Mutating a helical minibinder against a MarR family regulator

The target, a DNA-binding MarR family transcriptional regulator: MAANPPTKAELVERLATSFGLYYGDFTLAAATAGLTPSQAKALSVLRGSPAPMRALATTLACDASNITGIVDRLEKRDLVRREPSATDRRVKNVVLTEYGERTIDTIRARMHTTLNGLDSLDDSERTALFGLLGRVFPEGPDGGTAGGAGRGTGGPEITR

The starting binder: SSRLARALKRLENKIEELKEIVALGAEMMDEEDKEEYKKILESMEKQAKKLKKEVEEAIKEEEQ

The predicted pose of the binder on its target:
Amino acid sequence: MAANPPTKAELVERLATSFGLYYGDFTLAAATAGLTPSQAKALSVLRGSPAPMRALATTLACDASNITGIVDRLEKRDLVRREPSATDRRVKNVVLTEYGERTIDTIRARMHTTLNGLDSLDDSERTALFGLLGRVFPEGPDGGTAGGAGRGTGGPEITR
Amino acid sequence: SSRLARALKRLENKIEELKEIVALGAEMMDEEDKEEYKKILESMEKQAKKLKKEVEEAIKEEEQ
């Protein structure tokens, strides 16, 4: 049987549905850990690396007062702490505690629908998907680097 | 239209699951957490309402 390629309209619908399913999965997982999606998203970003307050605000697409509230609440729960930056003593980095790391790891483990769906893809398919998404939604300093293979784990990034 | 109907069903299921989890955890949530979830649920309900109308319109068009 010959495969019919999807139209652009069908791809747009698939993207919208897929992002909605992903975010619903993430939201439910966060709720089972007693966290809001904003709080869990902050932990997810910090799981990759410590971040200054302004970088968190940019990544989470929220203003300075909103990010301060999120970090304050996470700190009250012992999920994060603030540390002075080694490179600029006036800048404070937000860092996960051990409990914060375990909490976001638990949330990730509960995203069964999303992760099981990704498990159905082999290494070649995952590489292709990652590259194609980078071409459709270019971001970062190099503006849509061909292949996109080097960007997945190293950059704090959100949908543009 | 069957894809729209499946999307609607998934969204409705997520809304109900989220309502249940938030209700069970409400005692551990302060007012700011509850307000964030209230806004999320309101947005999801609006999306579900709009999607439901689209599904109904698509089904009527296919029947004609």

The binder is two helices joined by a loop. Its first helix lays K14, E17 and L18 against target L28, and I21 against target A31 and T32. Its second helix meets the target's L35 to Q39 stretch and the positively charged R73 and R77. All structures and changes in binding described here are computational predictions, unconfirmed by measurement. Each variant mutates the best binder so far, the incumbent, and is compared with it.

Variant 1. D33->L replaces an aspartate that rests on target T36, hydrogen-bonds to Q39 and forms salt bridges with R73 and R77. The mutation is expected to reduce affinity and is dropped. No reliable pose emerges, but leucine can make neither hydrogen bonds nor salt bridges with its side chain, which is the likely cost.

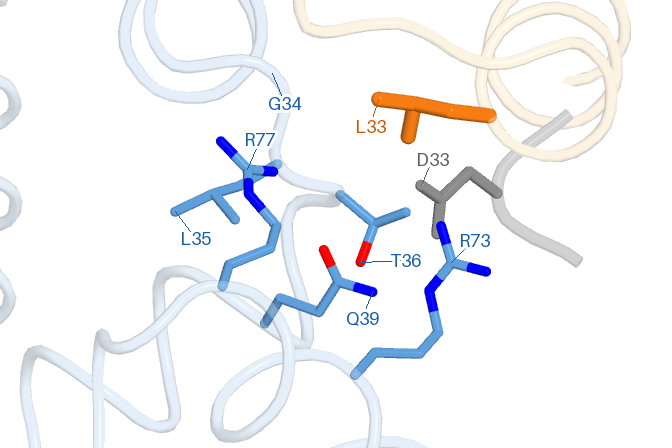
D33->L near target T36, Q39, R73 and R77, with the old side chain gray, the new one orange and target residues blue. In every panel, a dashed line is a polar contact in that particular model; only those that persist from model to model count as bonds in the text.

Variant 2. R3->D + E36->Y changes an arginine with no steady target contact and a glutamate that lies on target T36 and hydrogen-bonds to T36 and S38, including the S38 backbone. Affinity is expected to fall, so the incumbent stays. The pose is uncertain. Tyrosine may fit the glutamate's hydrogen bonds poorly, though neither mutation can be blamed alone.

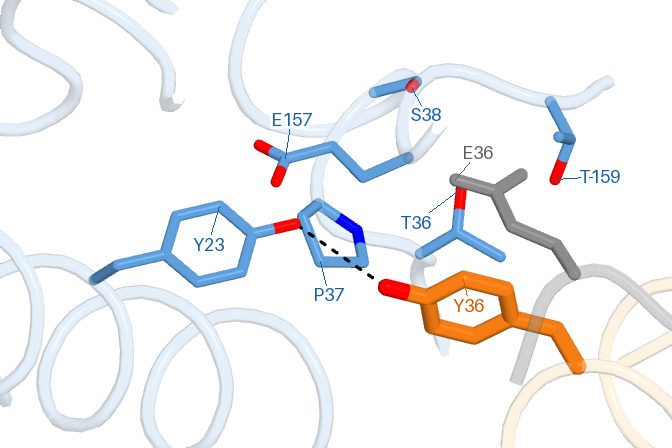
E36->Y beside target T36, P37 and S38.

Variant 3. R10->K alters a residue that has no consistent partner on the target. Predicted affinity is about the same, and arginine stays. The lysine cannot be placed with confidence, but keeping the positive charge plausibly makes this a mild exchange.

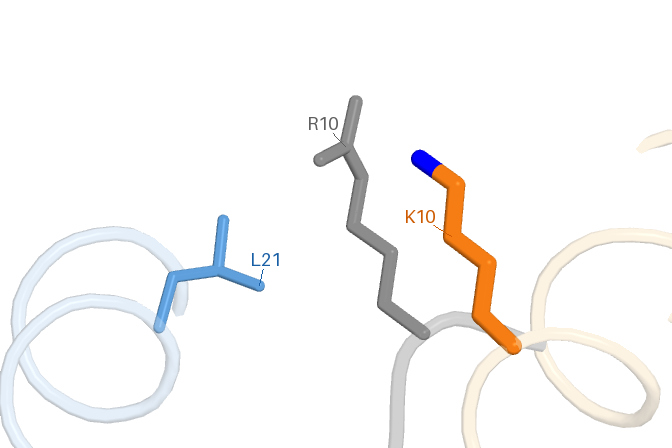
R10->K near target L21.

Variant 4. E36->Q turns the glutamate bonded to target T36 and S38 into its neutral amide. This is expected to leave affinity essentially unchanged and is not adopted. Without a dependable pose we can only infer that glutamine, with similar reach and an oxygen to accept hydrogen bonds, can stand in for glutamate.

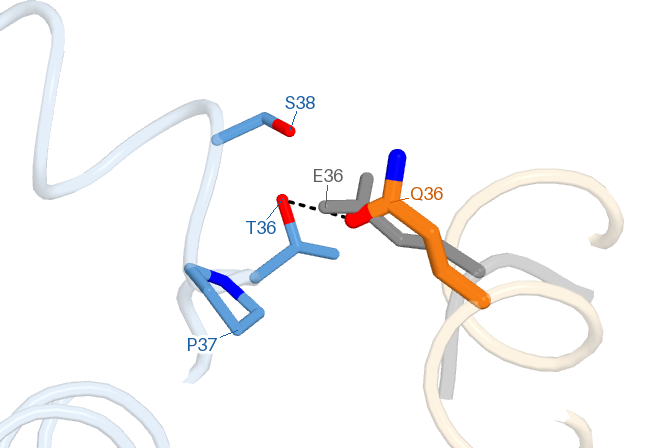
E36->Q with target T36, P37 and S38.

Variant 5. E17->Y + M28->D changes one residue packed against target L28 and another that grazes target R77. Little change in affinity is expected, and the incumbent holds. Y17 still lies on target L28, D28 only brushes target R73, and binder E36 adds packing against target S38. The mutations seem to trade like for like.

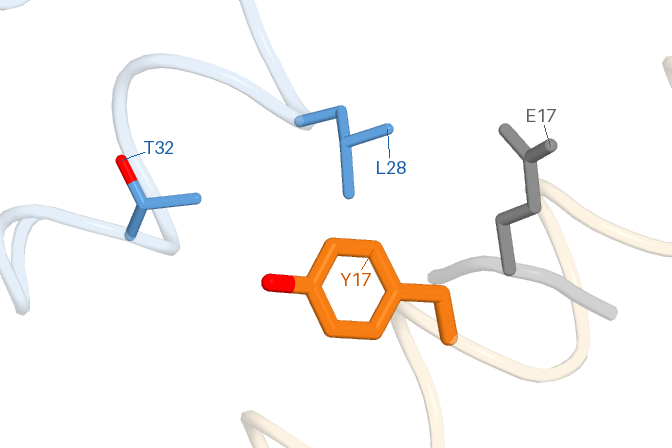
E17->Y near target L28 and T32.

Variant 6. E36->K reverses the charge of the residue that hydrogen-bonds to target T36 and S38. The variant is expected to reduce affinity and is set aside. Its pose is unresolved. Unlike glutamate and glutamine, the lysine side chain cannot accept a hydrogen bond, which may explain the difference.

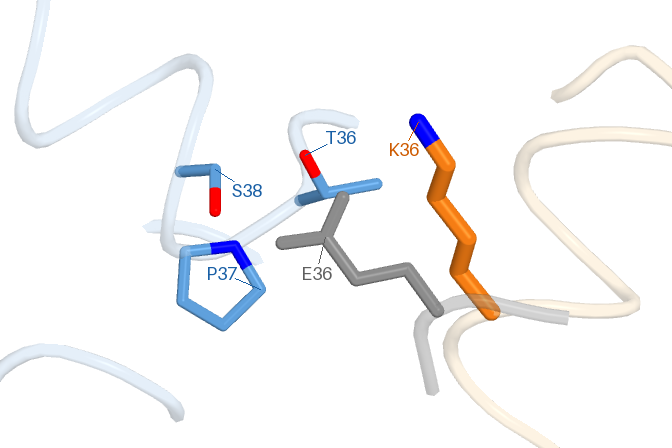
E36->K alongside target T36, P37 and S38.

Variant 7. K14->A shortens a lysine that leans on target L28. No real shift in affinity is predicted, and the mutation is not kept. Although the pose is unreliable, the result suggests that the lysine's packing contributes little.

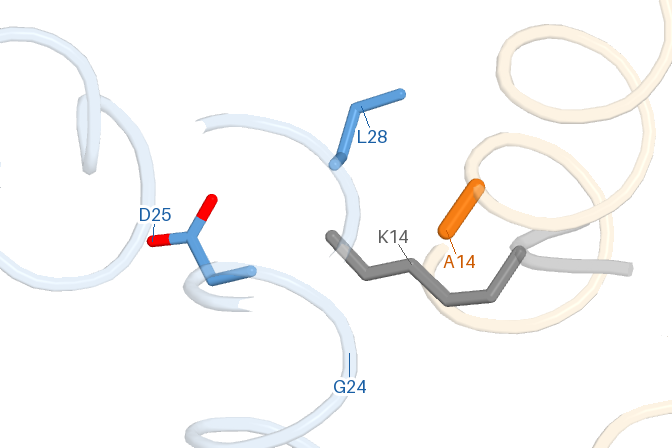
K14->A facing target G24, D25 and L28.

Variant 8. K14->N + S43->E replaces the same lysine on target L28, along with a serine that makes no lasting target contact. The pair is expected to enhance affinity and becomes the incumbent. N14 hydrogen-bonds to target D25, while E43 has no regular partner. Binder R10 now forms a salt bridge with target D25 and packs against T113. On the other hand, binder Y37 loses its packing on target L35 and P37, and binder E54 comes near the like-charged target E13. The new bonds to D25 are a plausible source of the gain, but neither mutation is tested alone.

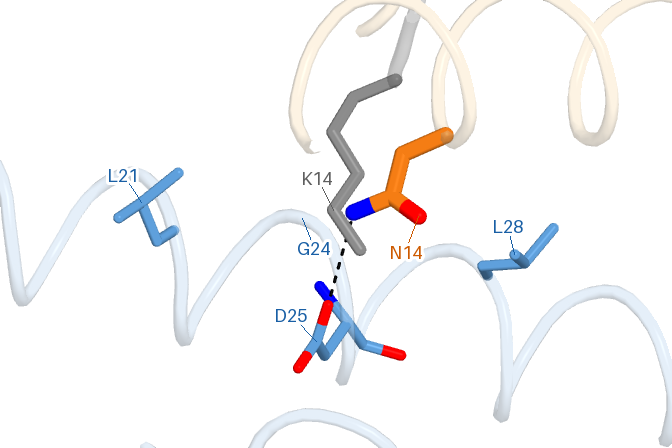
K14->N among target L21, G24, D25 and L28.

Variant 9. R3->Y replaces an arginine that, in the new incumbent, sits close to the similarly charged target R14. It is expected to enhance affinity greatly and is carried forward. Y3 packs against target R14 and T17 and hydrogen-bonds to S18. Tyrosine probably helps in two ways: it removes a repulsion, and it offers a ring for packing with a hydroxyl for bonding.

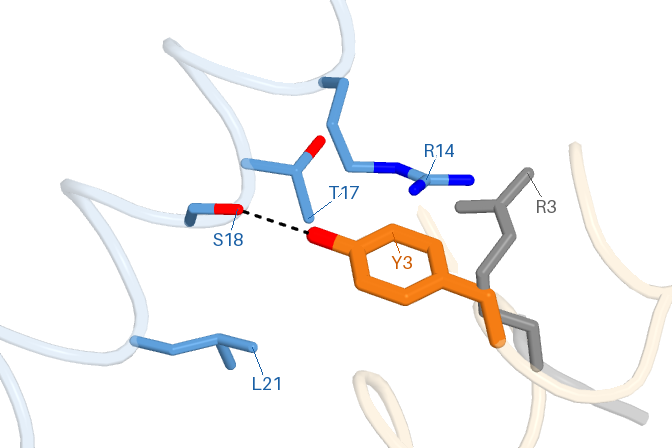
R3->Y near target R14, T17, S18 and L21.

Variant 10. D33->Y returns to the aspartate that touches target T36, hydrogen-bonds to Q39 and pairs with R73. A large loss of affinity is expected, so aspartate stays. Y33 keeps only the T36 packing. Binder E36 also loses its bond to the target S38 backbone, and binder K50 its salt bridge with target E13. As with leucine, hydrophobic bulk appears to be a poor substitute for a carboxylate here.

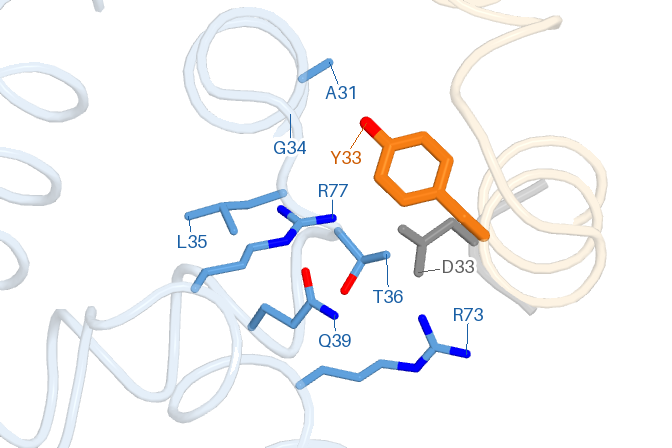
D33->Y with target T36, Q39, R73 and R77.

Variant 11. E36->I puts a branched hydrocarbon in place of the glutamate bonded to target T36 and S38. This is expected to reduce affinity sharply and is discarded. I36 packs on T36 but makes no hydrogen bonds, and the salt bridge from binder K50 to target E13 disappears. Binder I21 gains contact with target L28, and binder Y37 with target A31 and L35, yet these apparently cannot make up for the lost polar bonds.

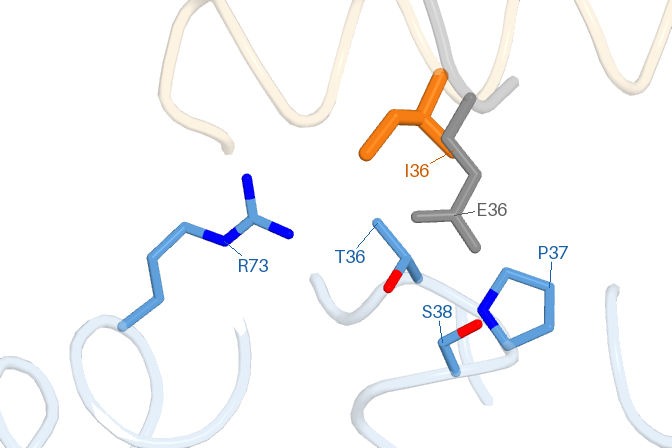
E36->I beside target T36, P37 and S38.

Variant 12. I40->A trims an isoleucine that packs against target P37. The mutation is expected to enhance affinity and joins the incumbent. A40 only skims target T27 and P37, but binder Y37 regains its packing on P37, and binder Q47 now lies against target G20 and hydrogen-bonds to the T17 backbone. The smaller side chain may let the second helix settle more closely onto the target.

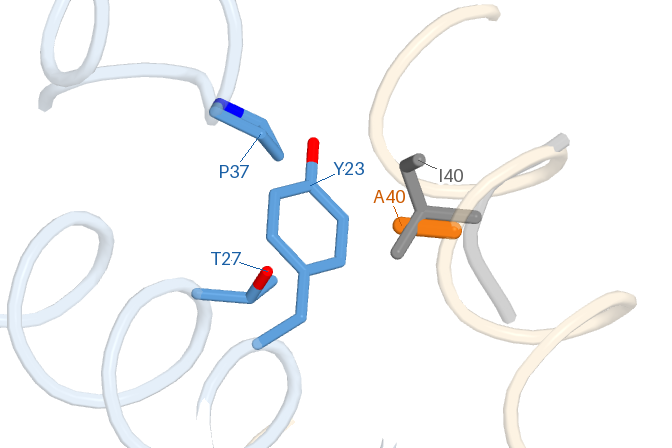
I40->A near target Y23, T27 and P37.

Variant 13. G25->E adds a side chain at a first-helix position with no stable target contact. Affinity is expected to stay level, and glycine remains. The glutamate finds no partner either, which probably accounts for the lack of effect.

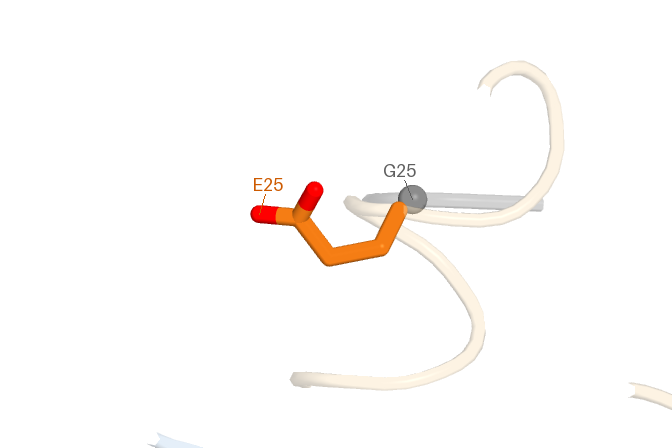
G25->E, with no target residue close enough to be drawn.

Variant 14. E17->Q + E20->K changes two glutamates, the first resting on target L28 and the second without a steady contact. The prediction is for similar affinity, so neither is retained. Q17 keeps the L28 contact and K20 gains none. Together with the earlier tyrosine, this suggests that position 17 supplies packing with little need for a charge.

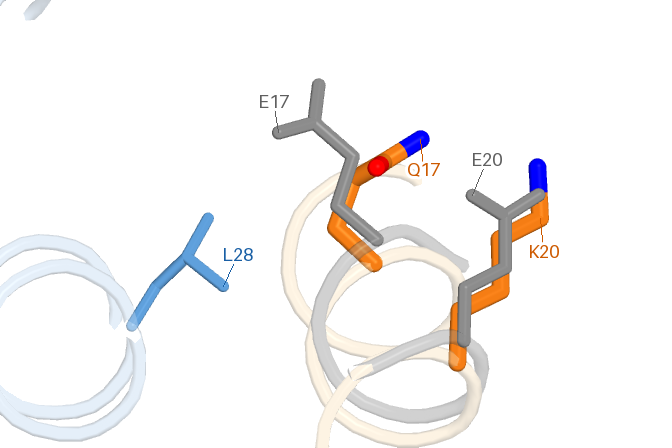
E17->Q + E20->K, shown with target L28.

Variant 15. K9->R + E54->Q alters a lysine with no regular target partner and the glutamate near the like-charged target E13. Expected affinity hardly moves, and the incumbent stands. R9 stays unengaged, while Q54 hydrogen-bonds to target E13. Swapping a repulsion for a bond looks favorable, so the contacts do not explain this result.

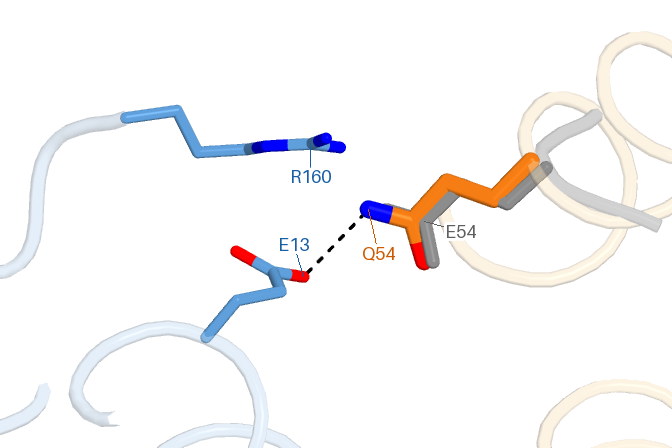
E54->Q near target E13 and R160.

Variant 16. D30->S + D33->V replaces two aspartates that each form a salt bridge with target R73, with D33 also contacting target T36 and Q39. The pair is expected to reduce affinity and is not kept. S30 just brushes R73, and V33 retains only the T36 packing. Losing both salt bridges and the Q39 hydrogen bond is the likely cause, though each mutation's share is unknown.

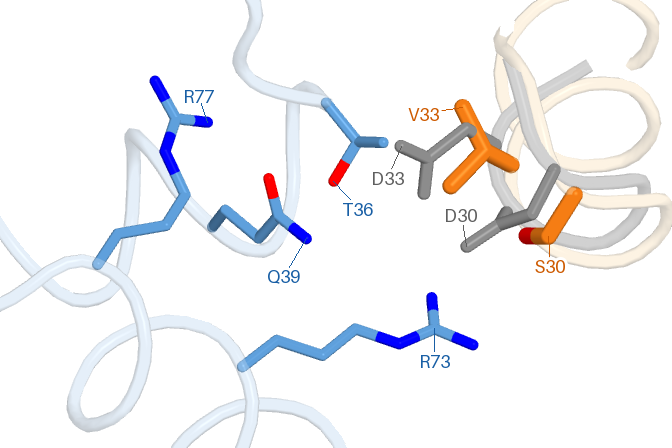
D30->S + D33->V around target T36, Q39, R73 and R77.

Variant 17. E32->A + E54->Q changes a glutamate that now only grazes target R73, plus the one near target E13. No appreciable change in affinity is expected, and both glutamates stay. A32 makes only glancing contact with R73, as does Q54 with E13. The hydrogen bond seen in variant 15 does not recur, suggesting that it is marginal.

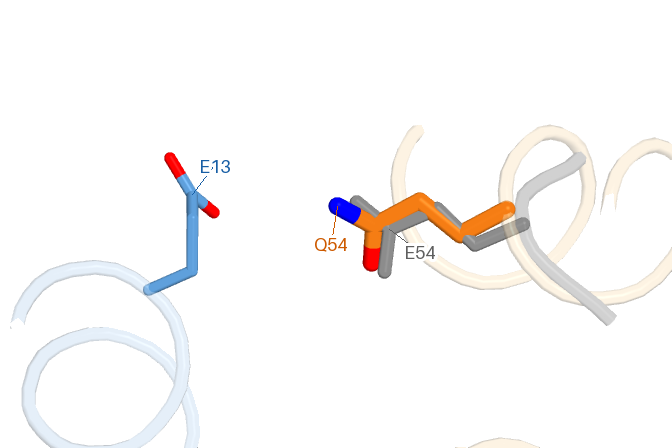
E54->Q beside target E13.

Variant 18. Q47->F replaces the glutamine that packs on target G20 and hydrogen-bonds to the T17 backbone. Predicted affinity is comparable, so glutamine is retained. F47 packs against both T17 and G20, and binder Y37 picks up contact with target L35. The added packing may roughly repay the lost hydrogen bond.

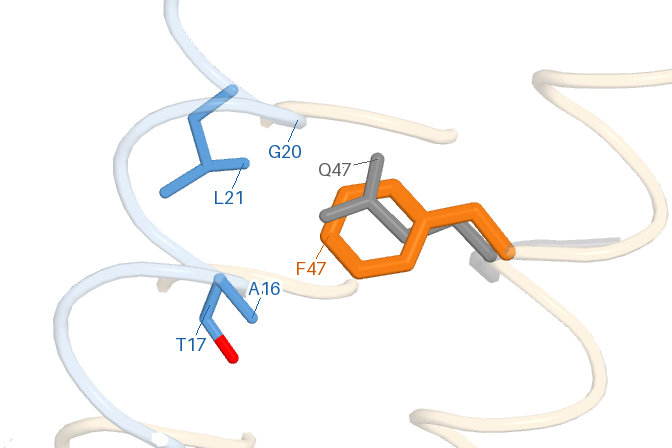
Q47->F against target A16, T17, G20 and L21.

The best design overall is variant 12, carrying R3->Y + K14->N + I40->A + S43->E. Its interface is modelled with confidence, and it is expected to bind far more tightly than the starting design.

Its sequence: SSYLARALKRLENNIEELKEIVALGAEMMDEEDKEEYKKALEEMEKQAKKLKKEVEEAIKEEEQ

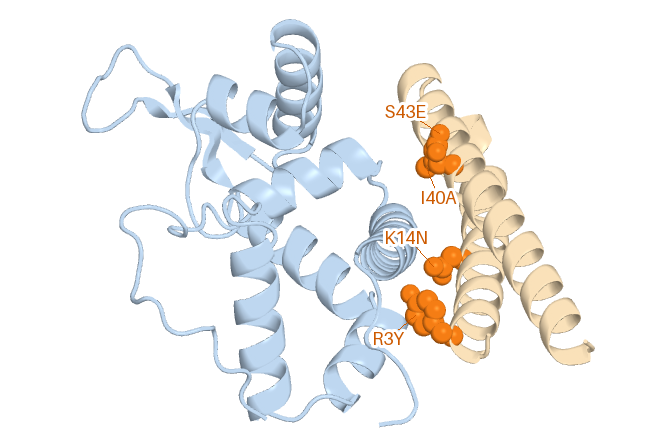
The whole final complex, with the target pale blue, the binder pale orange and the side chains that differ from the start as orange spheres.

The predictions favor a binder with polar anchors on its second helix. Position 33 suits an aspartate facing target Q39 and R73, with binder D30 also pairing with R73. Position 36 suits glutamate, or glutamine, as a hydrogen-bond acceptor for target T36 and S38. Hydrophobic replacements at 33 or 36, and lysine at 36, are best avoided. Alanine is preferred to isoleucine at 40, next to where binder Y37 covers target A31, T36 and P37.

On the first helix, the predictions favor tyrosine over arginine at position 3, against target R14, T17 and S18. Binder R10 and N14 both engage target D25, although the asparagine's benefit is not separated from that of E43. Binder I21 supplies hydrophobic packing on target A31 and T32 but is never varied. Positions 17 and 47 appear to accept either polar or aromatic side chains, and the changes tried at 9, 20, 25, 28, 32 and 54 bring no predicted gain.